# Designing a minibinder for the UPF0225 protein CVT68_02440

The target is CVT68_02440, a bacterial protein of the UPF0225 family. Its site consists mostly of strands and loops, where aromatic and aliphatic side chains lie among many acidic ones.

Target sequence: MTTLPCPCGSGMGYARCCRPSVRGYATAATAEALMRSRYTAYVRRDAEYLLRTWHPSTAPDSVDVDDAVWLGLEVLATDAGGADDATGSVTFVARYQLPGGALEELRETSRFVREQGEWLYLYGDVD

Starting binder, 72 residues in three helices: EREYSVKELFRFLRKLGAGIAWLRFLLRIKRAYREKGYSDREFIRRNKKRIARRLRRLYRRYRREGKEPPFY

In silico complex, binder last:
Amino acid sequence: MTTLPCPCGSGMGYARCCRPSVRGYATAATAEALMRSRYTAYVRRDAEYLLRTWHPSTAPDSVDVDDAVWLGLEVLATDAGGADDATGSVTFVARYQLPGGALEELRETSRFVREQGEWLYLYGDVD
Amino acid sequence: EREYSVKELFRFLRKLGAGIAWLRFLLRIKRAYREKGYSDREFIRRNKKRIARRLRRLYRRYRREGKEPPFY
């Protein structure tokens, strides 16, 4: 029995939460599920998953996943982003720590679009 | 000289692949300015040199193409 909690803080085990998406044998059903899987990808330093789930119009050539230790995620709100929606947003706070640094927080409203049955990250507004 | 919104600046940093280590400096200063009631324009104006310096570190592609960074 896996008992490893998902890094995304959903309360589910990793194997039943983010692992199917991160491993590539399922796609996220909602914008929130995609956002949680992308947070988990940052925790795991999986730049390839981040790029694969990034909308081509906004994707960088590469993603810097080094140096931060991610300490928790809290989803504050969603707007649309359900299984049958075309767009969605997720507002969250992520906690992190850089080497030698204090605990800090990132607050972001991320925007997502669903194209050809798959949710993609479009961009985020950090506050 | 071009002016950028704070949202455009952070989206541009993300387009260059910036991780949280590159963004933290700007986020902490932006939050401190907001707490004191300064506008986003004032934040960018007062930190223009620091922002330009950080952006130049990320600008290899722009330099290969002969483009100037948005803040110098």

Initially, binder Ile20 rests against target Trp70, Tyr96 and Leu106, while binder Phe10 and Leu27 meet target Val126. Lysines and arginines pair with the surrounding acids.

All structures and outcomes here are computed predictions, and real binding may differ. Each variant is compared with the template, the best design so far.

## 1. Positions 15, 21 and 65

Q: How does affinity respond to arginine in place of binder Lys15, serine in place of Ala21 and lysine in place of Glu65?

A: Predicted affinity increases, and this variant becomes the template. Arg15 loses the lysine's hydrogen bond to the backbone of target Ala59. Ser21 keeps target Leu98 and adds a backbone hydrogen bond to Asp66. In helix 3, Lys65 newly bonds to target Ser62, while binder Lys67 pairs with target Asp61. Positive charge plausibly suits this acidic loop, but no substitution can be credited alone.

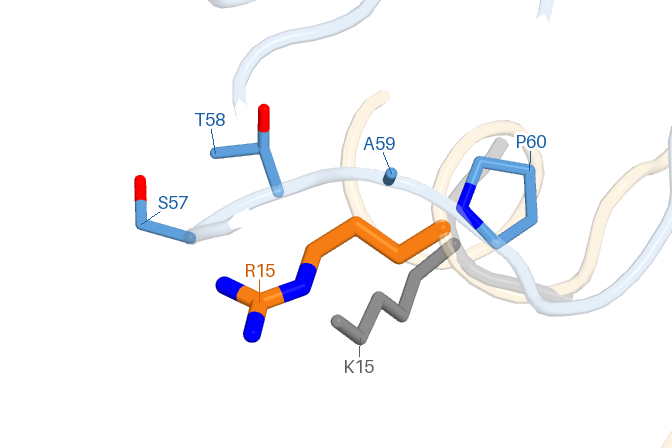
Arginine (orange) in place of binder Lys15 (gray), with target Ser57, Thr58, Ala59 and Pro60 in blue. Each close-up shows one of several predicted models, with close polar atoms joined by dashes; the text counts only contacts that most of the models share.

## 2. Position 22

Q: Does glutamate in place of binder Trp22 cost us any binding?

A: No, it gains predicted binding and is kept. Neither residue makes steady target contact from this helix 2 position, and binder Lys67 stops packing against target Asp61, so the contacts leave the gain unexplained.

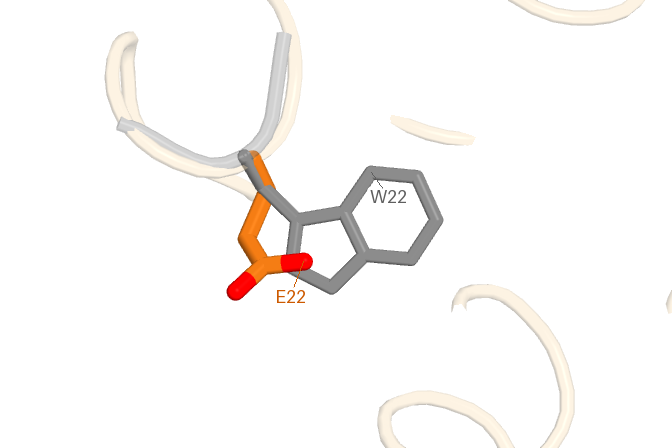
Glutamate in place of binder Trp22, with no target residue near enough to draw.

## 3. Position 20

Q: Is the binder improved by tyrosine in place of its Ile20?

A: It appears not; modelled binding worsens, and Ile20 stays. Reaching from helix 2, tyrosine trades target Tyr96 for Tyr42 and hydrogen-bonds to Glu108. Binder Arg14 turns to target Tyr42, losing its bonds to Glu108 and Tyr121. The two binder residues may compete for one carboxylate.

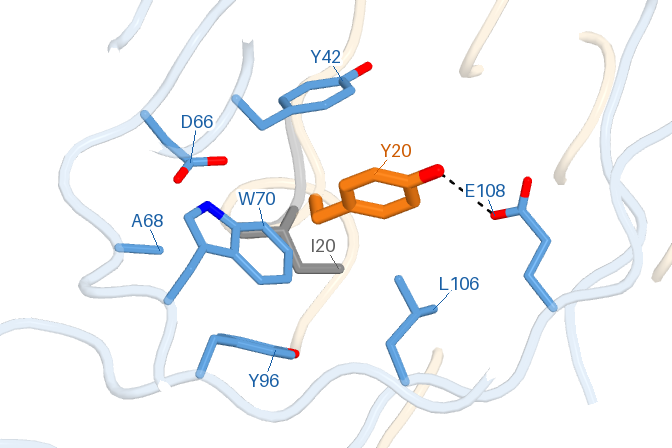
Tyrosine in place of binder Ile20, among target Tyr42, Trp70, Tyr96, Leu106 and Glu108.

## 4. Position 6

Q: Would serine in place of binder Val6 make the design bind any differently?

A: Yes, more strongly by prediction, so Ser6 joins the template. This helix 1 position gives up a glancing touch on target Val126. Elsewhere, binder Arg31 bonds to the backbone of target Asp127, and binder Arg61 pairs with target Asp64, suggesting an indirect benefit.

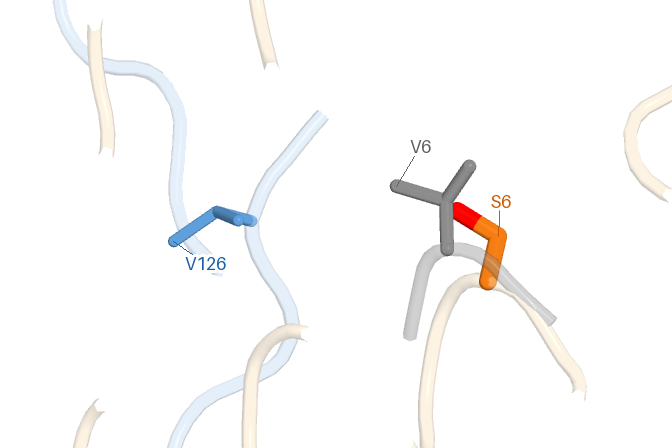
Serine in place of binder Val6, near target Val126.

## 5. Positions 15, 16 and 22

Q: What happens to affinity with lysine in place of binder Arg15, tyrosine in place of Leu16 and tryptophan in place of Glu22?

A: Computed affinity decreases, and the template stands. Lys15 settles against target Thr58, which arginine only brushes. Tyr16, like leucine, grazes target Pro60 and Ser62, and Trp22 just reaches target Asp64. Undoing the helpful Glu22 may contribute, but these small contact changes explain little.

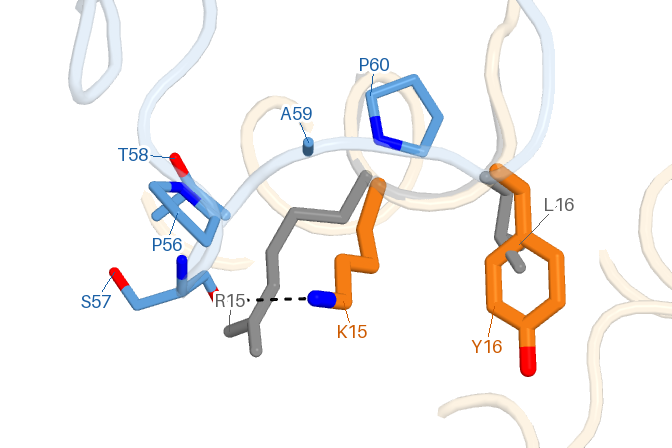
Lysine and tyrosine in place of binder Arg15 and Leu16, beside target Pro56 through Pro60.

## 6. Position 3

Q: Does leucine in place of binder Glu3 cost us anything?

A: No cost; predicted binding holds about level, and the template keeps Glu3. Neither side chain engages the target from this loop, which probably explains the tolerance.

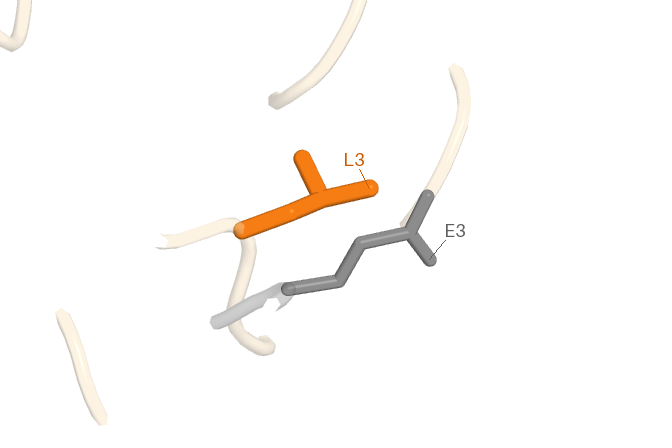
Leucine in place of binder Glu3, with no target residue in range.

## 7. Position 20

Q: With Ser6 now present, is the binder improved by tyrosine in place of its Ile20?

A: It appears not; modelled binding hardly changes, and Ile20 remains. Tyrosine again gains target Tyr42 and Glu108 while leaving Tyr96, and now also reaches Val126. Binder Arg14 exchanges target Trp54, Glu108 and Tyr121 for Tyr42. In this template, gains and losses seem to cancel.

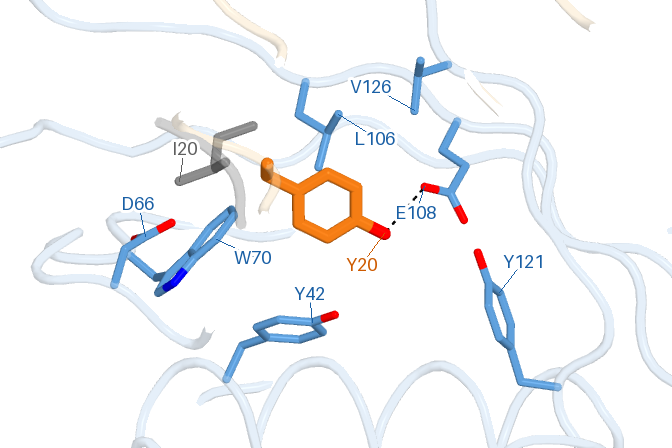
Tyrosine in place of binder Ile20, with target Tyr42, Trp70, Leu106, Glu108 and Val126.

## 8. Position 14

Q: Would phenylalanine in place of binder Arg14 leave binding any different?

A: Yes, it is predicted to be weaker, so Arg14 stays. From helix 1, arginine lies against target Trp54, forms a salt bridge with Glu108 and hydrogen-bonds to Tyr121. Phenylalanine touches target Glu108 and Val126 but can make neither polar bond, a likely reason for the loss.

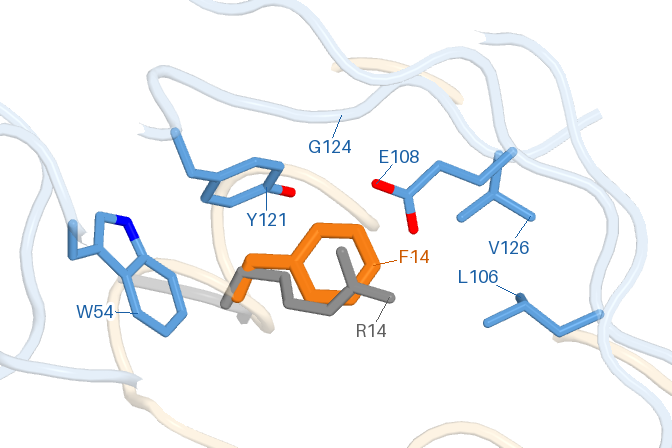
Phenylalanine in place of binder Arg14, near target Trp54, Glu108, Tyr121 and Val126.

## 9. Positions 20 and 62

Q: How does affinity change with arginine in place of binder Ile20 and methionine in place of Tyr62?

A: Predicted affinity falls sharply, and both are discarded. The variant cannot be placed reliably on the target, so its contacts are unknown. In the template, Ile20 occupies a hydrophobic patch, whereas Tyr62 merely brushes target Asp61. Putting charge in that patch is the likelier cause, though neither substitution is tested alone.

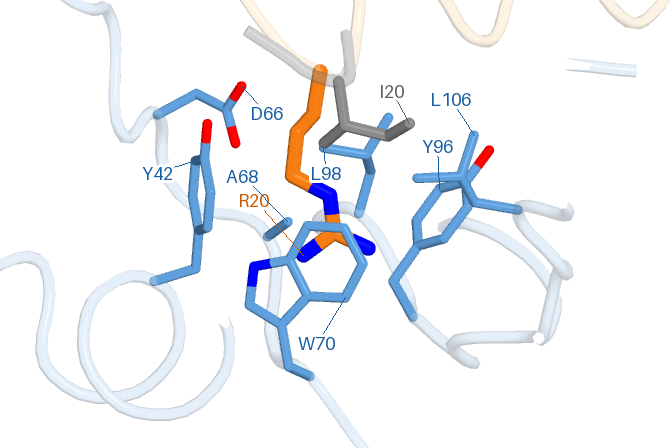
Arginine in place of binder Ile20, overlaid on the template's pose near target Trp70, Tyr96 and Leu106.

## 10. Positions 7, 10 and 31

Q: Is there a cost to arginine in place of binder Lys7, alanine in place of Phe10 and lysine in place of Arg31?

A: Yes, computed binding weakens, and the template stands. Arg7 adds a salt bridge to target Asp127, but Lys31 and binder Arg34 lose their bonds to that residue. Ala10 still meets target Val126, with much less hydrophobic surface to offer. Thinner packing and lost polar bonds may both matter.

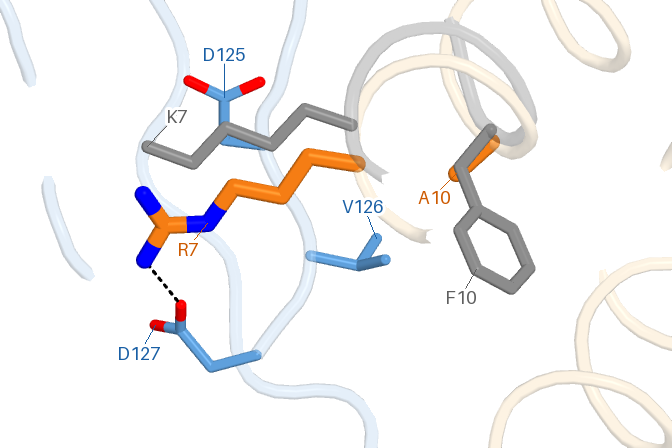
Arginine and alanine in place of binder Lys7 and Phe10, beside target Asp125, Val126 and Asp127.

## 11. Position 14

Q: Is the binder improved by glutamate in place of its Arg14?

A: It appears not; predicted binding worsens, and arginine is retained. Glutamate keeps target Trp54 and Tyr121 and adds a hydrogen bond to the Gly124 backbone. However, the salt bridge with target Glu108 becomes a meeting of negative charges, which probably outweighs the new bond.

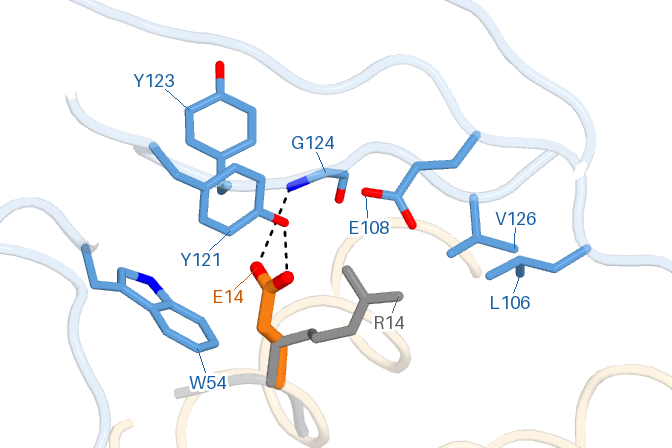
Glutamate in place of binder Arg14, near target Trp54, Glu108, Tyr121 and Gly124.

## 12. Positions 7 and 20

Q: Would histidine in place of binder Lys7, with tyrosine in place of Ile20, make the design bind differently?

A: Yes, it is expected to bind more strongly, and both enter the template. In helix 1, His7 keeps target Asp125 and adds packing and a hydrogen bond with Asp127. Tyr20 again takes over target Glu108 from binder Arg14. Since tyrosine alone is neutral on this template, histidine appears to tip the balance.

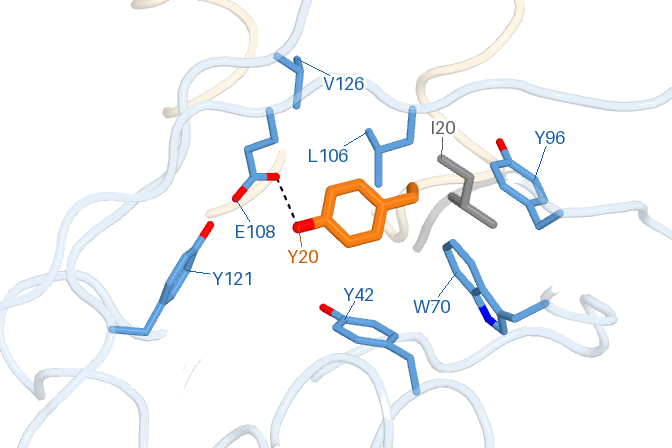
Tyrosine in place of binder Ile20, amid target Tyr42, Trp70, Leu106 and Glu108.

## 13. Position 61

Q: What does tyrosine in place of binder Arg61 do to affinity?

A: Modelled affinity drops steeply, so Arg61 stays. This helix 3 arginine has no lasting target contact in the current template, and the variant's placement is uncertain. The contacts offer no explanation, although losing positive charge near an acidic surface could matter.

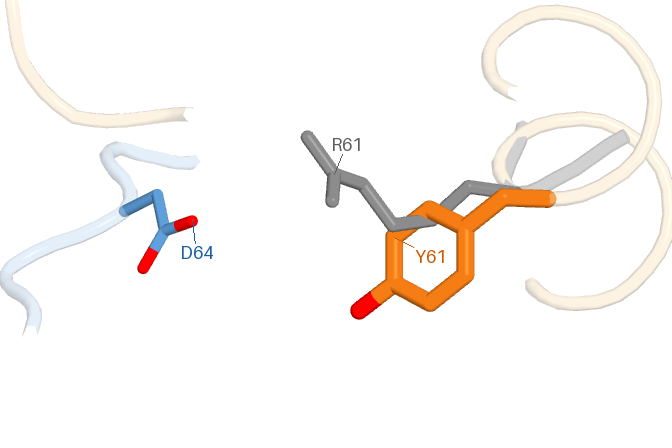
Tyrosine in place of binder Arg61, overlaid on the template's pose near target Asp64.

## 14. Positions 23 and 28

Q: Do tyrosine in place of binder Leu23 and serine in place of Arg28 cost us binding?

A: Yes, much predicted binding is lost, and neither helix 2 substitution is kept. Serine forfeits the salt bridge to target Glu104, while tyrosine, like leucine, only skims target Val126. The binder also shifts on the target, perhaps because of the missing bridge, the added bulk or both.

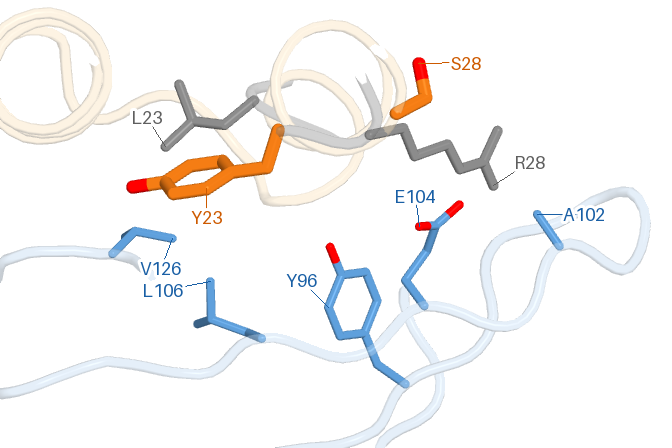
Serine and tyrosine in place of binder Arg28 and Leu23, with target Glu104, Leu106 and Val126.

## 15. Positions 1, 30 and 65

Q: Is the binder improved by glutamine in place of its Glu1, methionine in place of Lys30 and arginine in place of Lys65?

A: It appears so; computed binding strengthens, and all three carry forward. Position 1 stays clear of the target. Met30 packs against target Asp127, giving up lysine's polar bonds to Val126 and Asp127. Arg65 exchanges a hydrogen bond to target Ser62 for packing and a salt bridge with Asp61. That pairing may help, but its share is unknown.

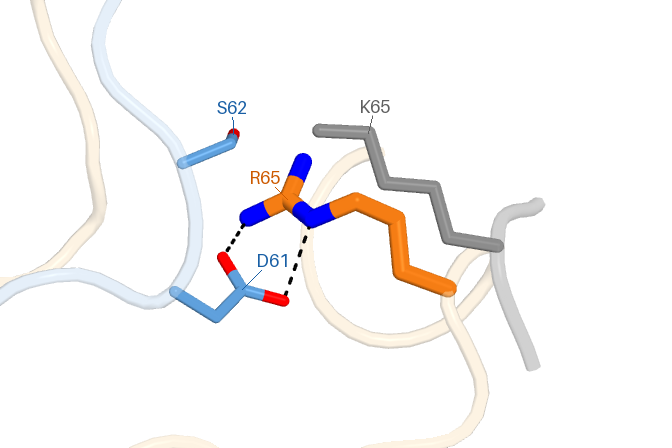
Arginine in place of binder Lys65, beside target Asp61 and Ser62.

## 16. Position 7

Q: Would lysine in place of binder His7 make any difference to binding?

A: Yes, predicted binding is far weaker, and His7 stays. Lysine still lies against target Asp125 but lacks the hydrogen bond to Asp127. Even between two aspartates, a well-placed bond seems worth more than positive charge alone.

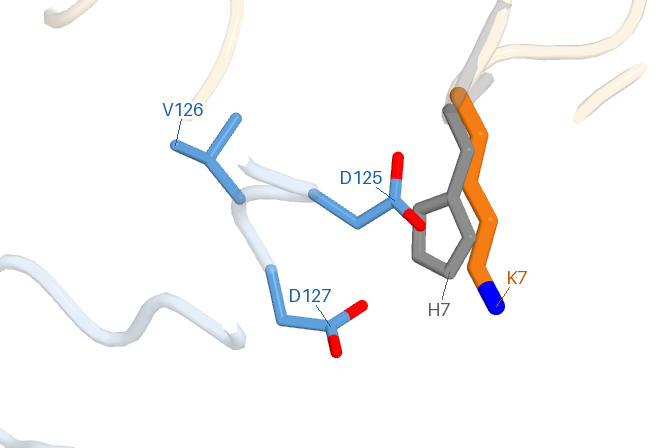
Lysine in place of binder His7, near target Asp125, Val126 and Asp127.

## 17. Position 7

Q: How does serine in place of binder His7 affect affinity?

A: Expected affinity decreases greatly, and the template is unchanged. Serine scarcely reaches target Asp125 and makes no bond to Asp127. It can donate a hydrogen bond, but is probably too short to do so here.

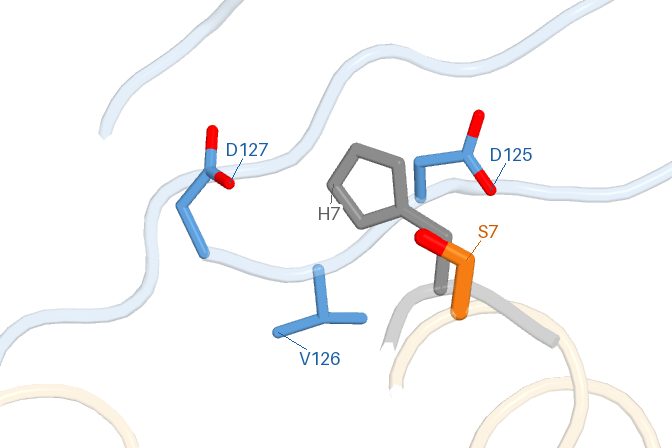
Serine in place of binder His7, near target Asp125, Val126 and Asp127.

## 18. Position 10

Q: Does methionine in place of binder Phe10 cost us anything?

A: Yes, a great deal of modelled binding, so Phe10 remains. Methionine loses the contact with target Val126, and binder Arg65 loses its salt bridge to target Asp61. This helix 1 position seems to need a broad, rigid ring, a reading that also fits the variant containing Ala10.

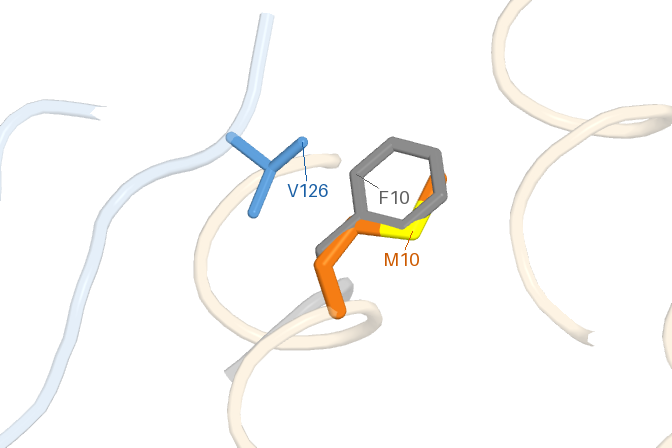
Methionine in place of binder Phe10, beside target Val126.

## What the target wants

Variant 15 is the best overall, predicted to bind far better than the start. It carries Gln1, Ser6, His7, Arg15, Tyr20, Ser21, Glu22, Met30 and Arg65.

Final sequence: QREYSSHELFRFLRRLGAGYSELRFLLRIMRAYREKGYSDREFIRRNKKRIARRLRRLYRRYRRRGKEPPFY

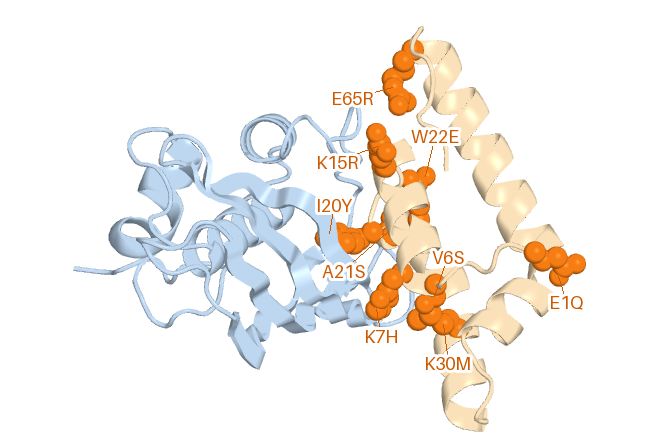
The final complex, with the target pale blue, the binder pale orange and side chains that differ from the start as orange spheres.

The predictions favor a hydrophobic centre, with binder Phe10 and Leu27 against target Val126, and a large uncharged residue at binder position 20 against target Trp70 and Leu106. Isoleucine or tyrosine serves there, though tyrosine alone brings no gain.

Around that centre, they favor partners for the target's acids: histidine at binder position 7 for Asp127, and arginines at binder positions 11, 28, 34 and 65 for Asp125, Glu104, Asp127 and Asp61, respectively. None of those four arginines is tested alone. With Ile20 present, binder position 14 also prefers arginine to phenylalanine or glutamate.

On the binder, the predictions argue against lysine or serine at 7, methionine at 10 and tyrosine at 61. Less certainly, since these come with other substitutions, they disfavor alanine at 10, arginine at 20, tyrosine at 23 and serine at 28. They also favor keeping Ser6, Glu22 and Arg61, which matter even without a steady hold on the target.